Designing a nanobody against a FeoA-like protein

The target is a FeoA-like domain-containing protein from Bacillaceae, a member of a family associated with ferrous iron transport.

Target sequence: MDLHAVQLGEKVKVKDLQQVDALLMKRLNAFGVKEGCQVCMIQKGWFSGACIMECQGQKIGLRKKDLMNIKVEQL

Starting nanobody sequence: QVQLQESGGGLVQAGDSLRLSCAASGRTFSINIYGWFRQAPGKEREFVAGIRVSGGSTHYADFVKGRFTISRDNVKNTVYLQMNSLKPEDTAVYYCAAGRETYVDGYYTYELYWGQGTQVTVSS

Modelled complex:
């Protein structure tokens, strides 16, 4: 499943990042987000439409389309 | 660090108005955005309205247009949601949120705080 399908607050594990673009991959690497990391969605649709994901205590803004390209699995 | 306390919820009839308040306390110095969200039974929490501390710019979800107004008292660190022309579909728990939005390396990072929520029930 992808991150778009994850319920808010549900902890999941990053399975596959093969479909993320180079800019998103740079962002994820800068925050230490890689295959095997536990993440959860904090909010889908914030002020101006951003989606907020948490990993390792940090919250980053993602575009809605980015959620569809981050593949995850249940813990 | 930041505490948010909502108030003003209740049971009203369709067409009525309510005003929600959110008092922010604690280390509010770094907060640059406030907002209201709502969560109806069986649904995910959704954005309702937001206001930036600097400049006071506002943004509303499409379903709100013309009915709700967000405002902020700069002195009291209190955010309001004036809700007019309420409909049964507005029934939800309403949450105040506060955030520090920071631009880093081409994207935004967030520190977020949430209130415990206040129930709004609109009967037909």
């Amino acid at each position: 499943m992808d991150l778009h399908a994850v319920q808010l607050g549900e902890k999941v594990k990053v399975k596959d990042l093969q479909q993320v673009d180079a800019l998103l991959m740079k962002r994820l690497n800068a925050f230490g987000v890689k295959e095997g990391c536990q993440v959860c969605m904090i909010q889908k649709g914030w002020f101006s439409g951003a989606c907020i994901m948490e990993c390792q205590g940090q919250k980053i803004g993602l575009r809605k389309k980015d959620l569809m390209n981050i593949k995850v699995e249940q813990l | 660090q930041v505490q948010l306390q909502e108030s003003g919820g209740g049971l009203v009839q369709a067409g009525d108005s309510l005003r929600l308040s959110c008092a922010a306390s604690g280390r509010t110095f770094s907060i640059n955005i406030y907002g209201w969200f709502r969560q109806a039974p069986g649904k995910e929490r959704e954005f309702v309205a937001g206001i930036r501390v600097s400049g006071g710019s506002t943004h509303y979800a499409d379903f709100v247009k013309g009915r709700f107004t967000i405002s902020r008292d700069n002195v009291k660190n209190t955010v309001y949601l004036q809700m007019n022309s309420l409909k049964p579909e507005d029934t939800a728990v309403y949450y105040c949120a506060a955030g520090r939005e920071t631009y880093v390396d081409g994207y935004y990072t967030y520190e977020l705080y949430w209130g415990q929520g206040t129930q709004v029930t609109v009967s037909s």

The site on the target spans a helical stretch carrying R27, A30 and F31, strands carrying I42 to W46, I52 and K59 to G61, and the loop residues L8 and F47. Numbering runs sequentially along each chain and follows no antibody scheme. All structures and outcomes here are computed predictions, untested by experiment.

At the start, the nanobody's CDR3 runs from the target's helix to its K59 to G61 strand and W46. Framework residues F37, E44, R45 and W114 meet the target around L8 and I42 to W46, while the binder's I33, F47 and H59 gather around the target's own F47. All substitutions are in the binder, and each mutant is made from, and compared with, the best design so far.

1. Problem: What happens when Y107G removes an aromatic side chain from CDR3? Solution: The mutant outperforms the starting design in silico. Y107 rests against the target's R27 and F31, whereas glycine only grazes R27. Elsewhere in the loop, V104 now reaches the target's F31 and D105 its A30. The tyrosine may fit awkwardly here, so that removing it lets the loop settle against the helix. Y107G is carried forward.

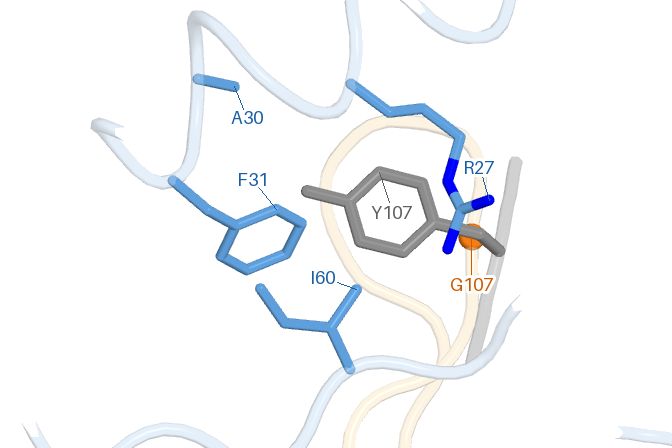
Y107G near the target's R27, A30, F31 and I60, with the old side chain in gray, the new one in orange and target residues in blue. Dashes in these pictures mark polar contacts in a single prediction; some don't hold up in repeat predictions, and the text doesn't count them.

2. Problem: How does Y108W/L112I, also in CDR3, fare? Solution: In silico it outperforms the best design so far. W108 keeps the backbone-to-backbone hydrogen bond with the target's G61, and its backbone adds one to R27. I112, like the leucine, lies against the target's W46, I52 and K59. The binder's E101 gains a hydrogen bond to the target's W46, while A97 loses touch with it. The new bonds may explain the gain, but neither substitution can be credited alone. Both are kept.

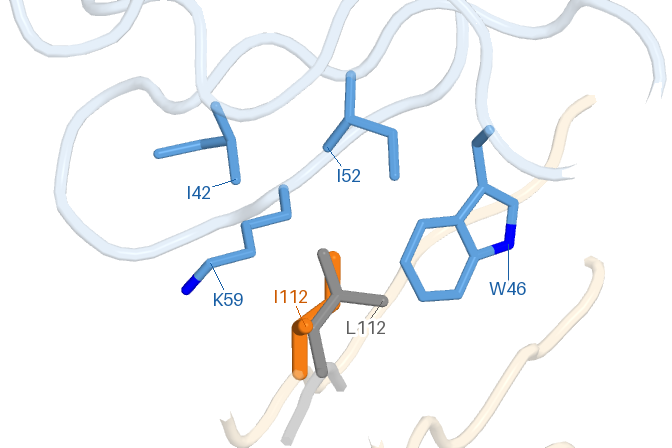
L112I beside the target's I42, W46, I52 and K59.

3. Problem: What follows from E101K/G106Y, a charge reversal and an added ring in CDR3? Solution: This mutant underperforms by a wide margin in silico, and its placement on the target becomes uncertain. Beforehand, E101 hydrogen-bonds to the target's W46 and G106 brushes R27. Lysine cannot accept a hydrogen bond as glutamate does, and tyrosine may crowd the helix, so either could be responsible.

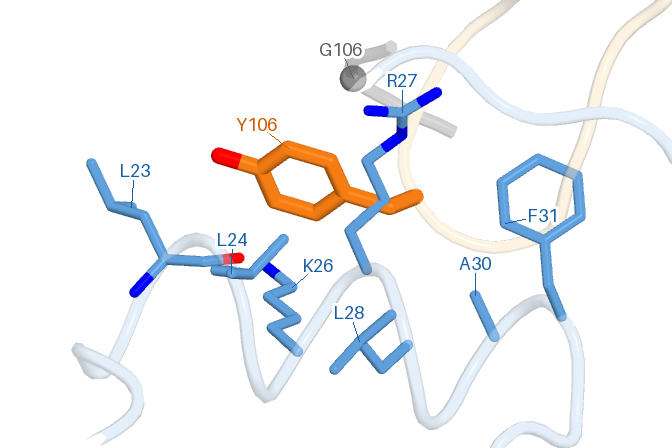
G106Y, laid onto the earlier design's pose, near the target's L23, L24, R27 and F31.

4. Problem: What does the CDR3 charge reversal D105K do? Solution: It performs about level with the best design so far in silico. D105 touches the target's A30; lysine keeps that contact, hydrogen-bonds to the A30 backbone and also reaches F31. The position seems to tolerate either charge, and the added contacts bring no clear benefit. The substitution is not kept.

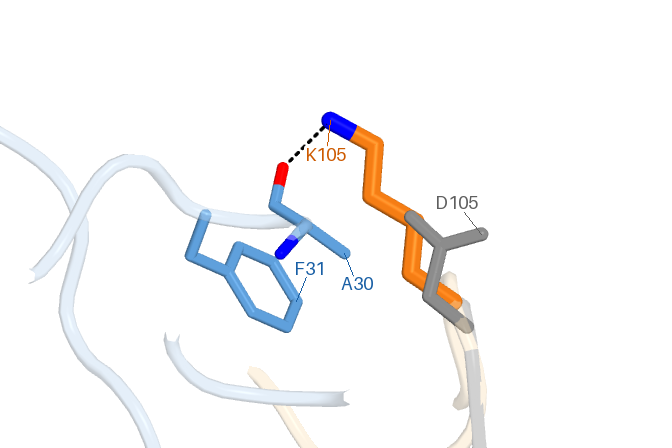
D105K beside the target's A30 and F31.

5. Problem: How does the CDR3 pair W108Y/T109N compare? Solution: It underperforms in silico. Y108 retains the backbone bond with the target's G61 but loses the one to R27, and N109 meets F31 as threonine does. Other binder residues let go of the target too: E101 of W46, D105 of A30 and Y110 of I60. This suggests a shift along the loop, which either substitution might cause.

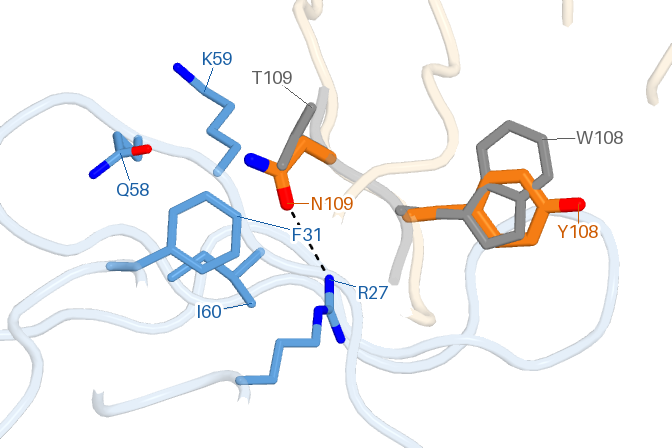
W108Y/T109N near the target's R27, F31, Q58, K59 and I60.

6. Problem: What is the effect of E101I/Y110H in CDR3? Solution: The mutant badly underperforms in silico, with no dependable binding pose. Y110 normally spreads across the target's W46, I52, K59, I60 and G61 and forms a backbone bond with K59. Histidine is smaller and more polar, probably a poorer cover for this largely nonpolar patch. Isoleucine also cannot make E101's hydrogen bond to the target's W46, so the cause may be shared.

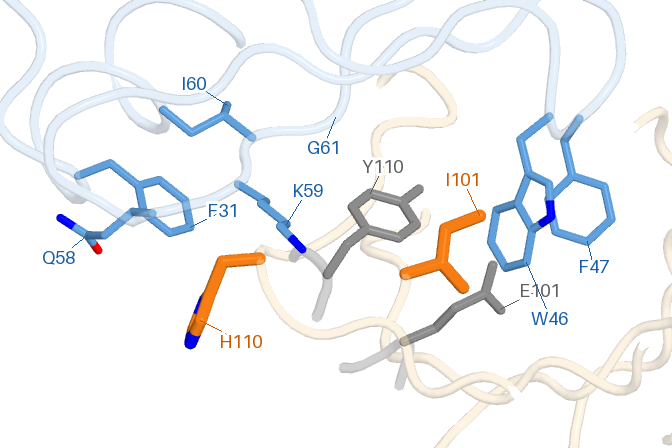
E101I/Y110H near the target's W46, K59, I60 and G61.

7. Problem: What happens when G107D puts an acid into CDR3? Solution: In silico, it underperforms heavily. Position 107 leaves the target's R27 and only skims K65. The binder's V104 and D105 lose the target's F31 and A30, and W108 loses its backbone bond with G61. A salt bridge with R27 might seem likely, but none appears. The nonpolar surface around the target's F31 probably makes a charge costly to bury.

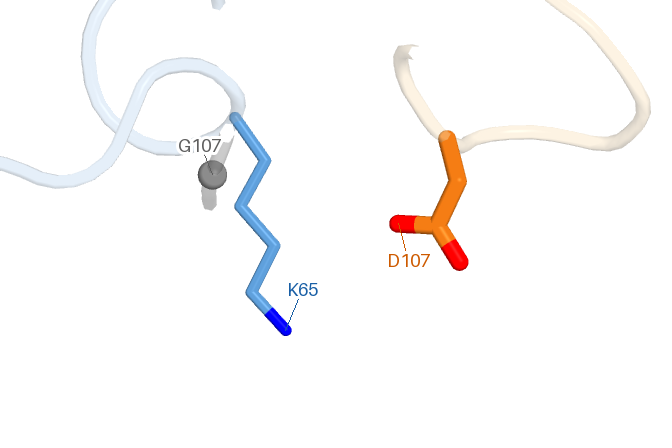
G107D, with the old binder laid onto the new pose, near the target's K65.

8. Problem: How does I33N/Y110L, spanning CDR1 and CDR3, perform? Solution: It underperforms severely in silico, and no reliable complex emerges. Asparagine replaces a nonpolar contact with the target's F47, while leucine replaces the ring lying across the target's W46, I52 and K59 to G61. Leucine is hydrophobic but may cover too little of that surface. This pair cannot separate the two effects.

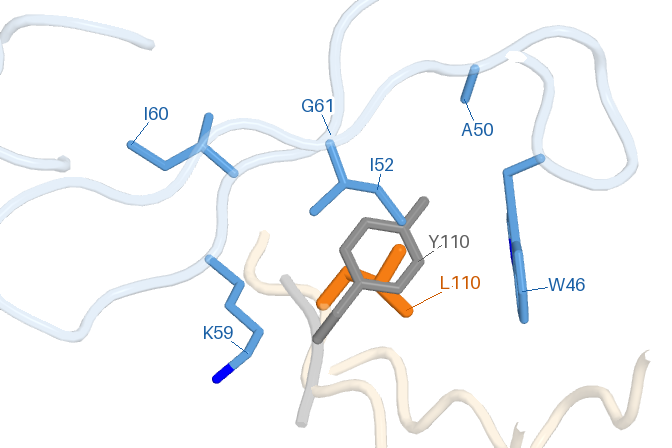
Y110L among the target's W46, A50, I52, K59, I60 and G61.

9. Problem: What comes of I33F/G107R, which enlarges a residue in both CDR1 and CDR3? Solution: The result underperforms greatly in silico and cannot be placed with confidence. Phenylalanine may be too bulky where I33 meets the target's F47. Arginine would bring positive charge close to the target's R27, which G107 brushes. Either explanation is plausible.

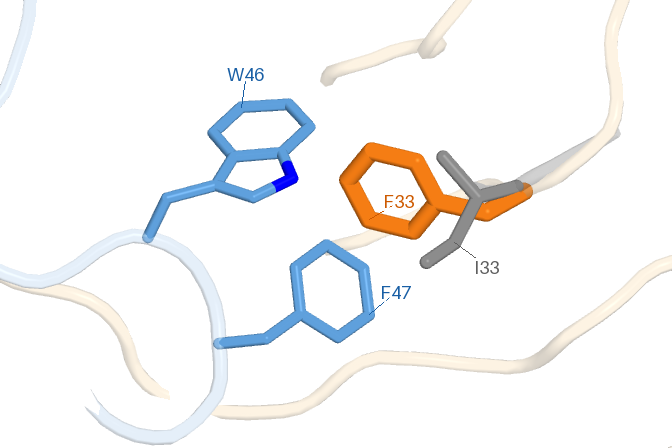
I33F, laid onto the earlier design's pose, beside the target's W46 and F47.

10. Problem: What does R52N do in CDR2? Solution: It underperforms sharply in silico, leaving the pose in doubt. The binder's R52 has no consistent contact with the target, so the contacts do not explain this result. The arginine may help shape the binder's own loops.

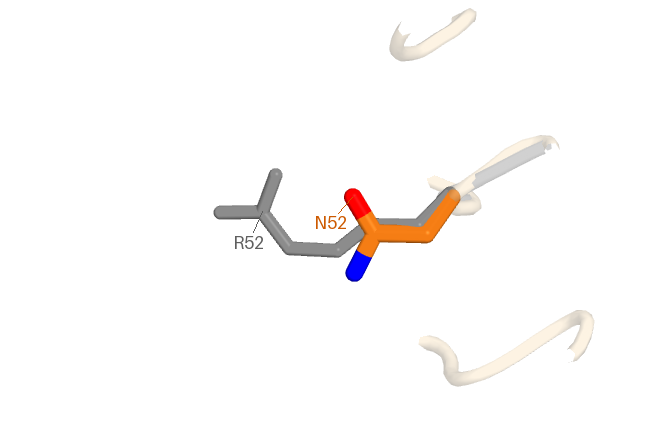
R52N, laid onto the earlier design's pose, with no target residue close enough to be drawn.

11. Problem: How does Y34N in CDR1 fare? Solution: The mutant underperforms the best design so far in silico. Tyrosine and asparagine alike only graze the target's F47, yet the binder's V104 loses its contact with the target's F31. The effect looks indirect, and the tyrosine may support CDR3.

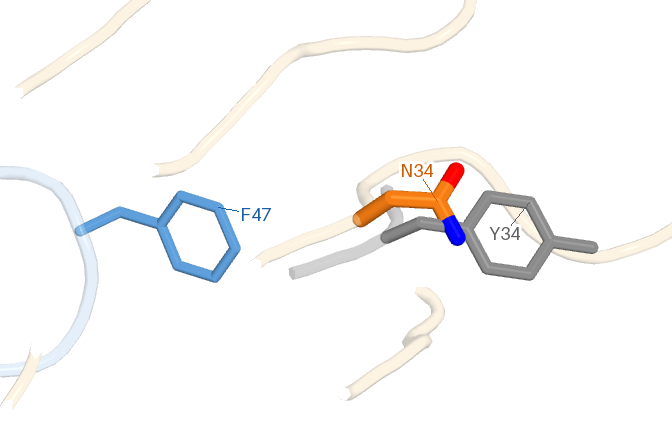
Y34N near the target's F47.

12. Problem: What happens with G50Y/V104Y, which adds tyrosines to CDR2 and CDR3? Solution: In silico this pair underperforms by far, and its docking is uncertain. The binder's G50 sits just within reach of the target's F47, while V104 rests on the target's F31. A large ring could crowd either spot.

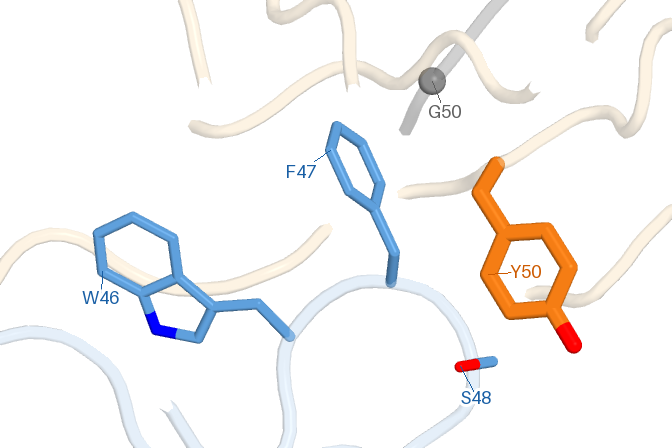
G50Y near the target's W46, F47 and S48.

13. Problem: What follows from I51P/I112E, in CDR2 and CDR3? Solution: The mutant strongly underperforms in silico and yields no trustworthy pose. Glutamate puts a charge where I112 nestles against the target's W46, I52 and K59, and the nearby lysine may not offset the cost. I51 only brushes the target's F47, but proline could distort the binder's backbone.

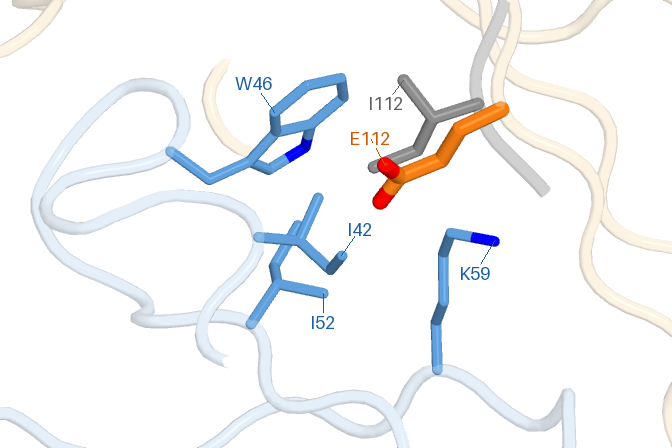
I112E, laid onto the earlier design's pose, near the target's I42, W46, I52 and K59.

14. Problem: How does G50K/G106Q, replacing glycines in CDR2 and CDR3, compare? Solution: It underperforms by a large margin in silico, without a well-defined complex. The glycines lie at the fringes of the target's F47 and R27, respectively. Both may need to stay small or flexible, although neither has been changed alone.

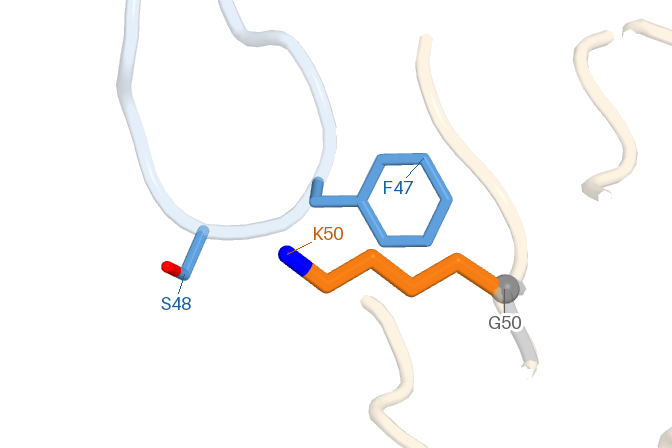
G50K, laid onto the earlier design's pose, near the target's F47 and S48.

15. Problem: What is the effect of D105K/G107L in CDR3? Solution: The mutant outperforms the best design so far by a wide margin in silico. Where glycine only grazes the target's R27, leucine lies against R27, F31 and I60. K105 meets the target's F31 in place of A30, and G106 forms a backbone hydrogen bond to R27, though I112 loses the target's I52. Since D105K alone makes little difference, leucine probably supplies most of the gain, fitting between helix and strand better than the original tyrosine. Both substitutions are carried forward.

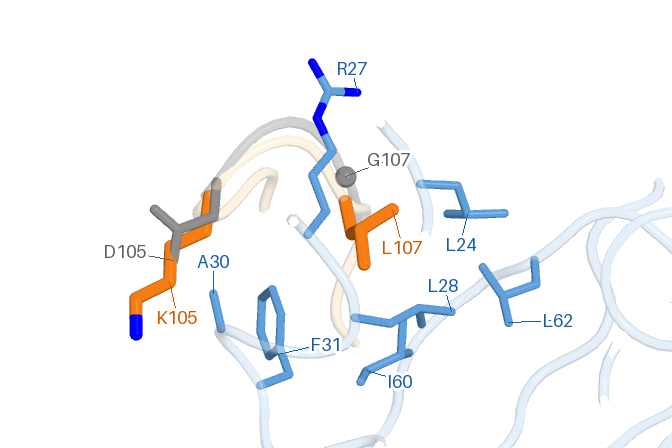
D105K/G107L near the target's L24, R27, L28, A30, F31, I60 and L62.

16. Problem: How does S57T/Y110L, in CDR2 and CDR3, perform? Solution: It falls well behind, underperforming heavily in silico. Neither residue at 57 steadily contacts the target. L110 keeps the target's W46 and I52 and the backbone bond with K59, but no longer lies across K59, I60 and G61. New contacts from W108 to the target's G61 and from I112 to its I52 do not compensate. Loss of the broad ring is the likelier cause.

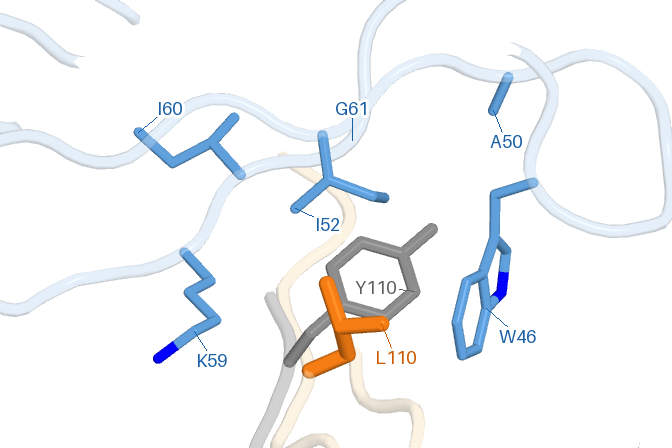
Y110L beside the target's W46, A50, I52, K59, I60 and G61.

17. Problem: What does the CDR3 pair V104S/L107E do? Solution: In silico it underperforms severely, and the pose becomes unreliable. Both original side chains lean on the target's F31, with L107 also reaching R27 and I60. Polar replacements probably suit this surface poorly. The result echoes G107D, though serine may contribute.

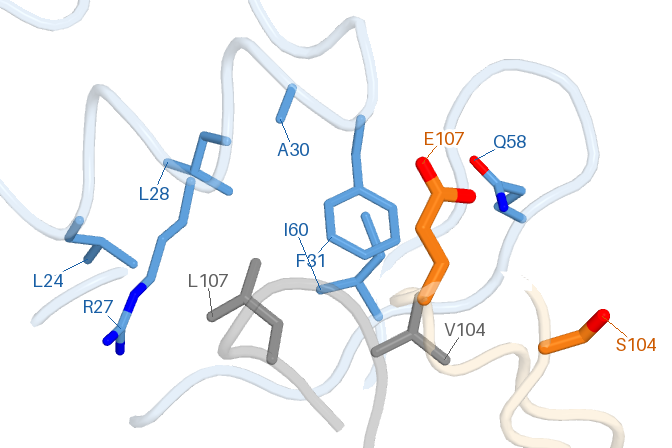
V104S/L107E, laid onto the earlier design's pose, near the target's R27, F31 and I60.

18. Problem: What comes of R52L/G106Y, in CDR2 and CDR3? Solution: This mutant underperforms greatly in silico. L52 gains a contact with the target's F47, and Y106 trades the backbone bond to R27 for contact with L23. The binder's I33 and A97 reach the target's W46, and its F47 reaches G45. However, E101 loses its bond to the target's W46, and V104 and K105 leave F31. The binder appears to shift, and either substitution could be responsible.

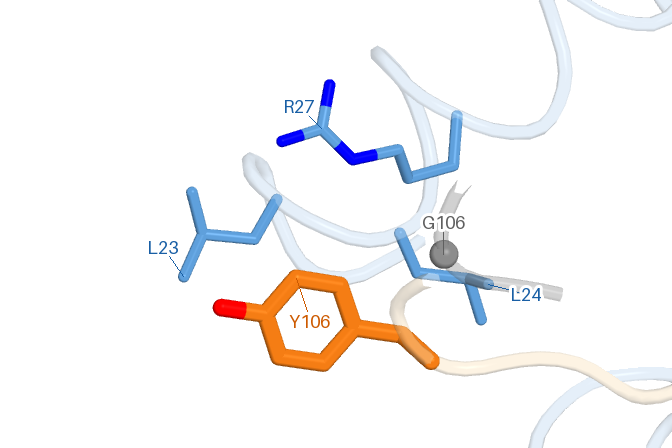
G106Y, with the old binder laid onto the new pose, near the target's L23, L24 and R27.

19. Problem: How does I33S/S57T, in CDR1 and CDR2, fare? Solution: It roughly matches the best design so far in silico and is not kept. Serine still meets the target's F47, and position 57 remains without a steady contact. Both changes seem tolerated, which points further to Y110L as the trouble in mutant 16.

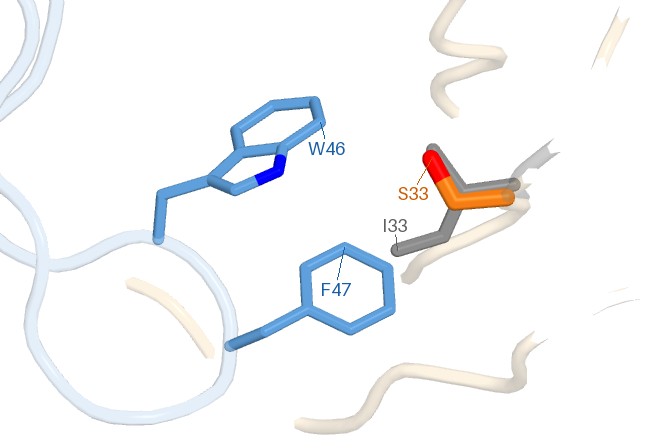
I33S beside the target's W46 and F47.

The best design overall is mutant 15, which differs from the start by D105K/Y107L/Y108W/L112I. It far outperforms the starting design in silico, and its interface is predicted with confidence.

Final sequence: QVQLQESGGGLVQAGDSLRLSCAASGRTFSINIYGWFRQAPGKEREFVAGIRVSGGSTHYADFVKGRFTISRDNVKNTVYLQMNSLKPEDTAVYYCAAGRETYVKGLWTYEIYWGQGTQVTVSS

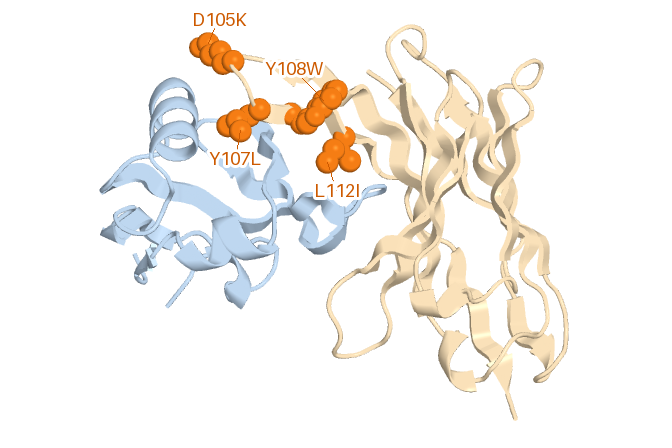
The whole final complex, with the target in pale blue, the binder in pale orange and side chains that differ from the start as orange spheres.

For this target, the predictions favor a CDR3 that covers the nonpolar surface from the helix to W46. They favor leucine at binder position 107, against the target's R27, F31 and I60; tyrosine at 110, across W46, I52 and K59 to G61; and an aliphatic residue at 112, beside W46. Backbone bonds from the binder's W108 and Y110 hold the target's G61 and K59. The binder's V104 and T109 meet the target's F31, and E101 hydrogen-bonds to W46. Framework residues F37, E44, R45 and F47 also contact the target, but are never varied.

Binder position 105 accepts either charge, and 33 and 57 appear to tolerate serine and threonine, respectively. The predictions argue against charge at 107 or 112, smaller residues at 110, and replacing the glycines at 50 and 106, though much of that evidence comes from paired substitutions. They also favor keeping the binder's Y34 and R52, which matter despite having little or no direct contact with the target.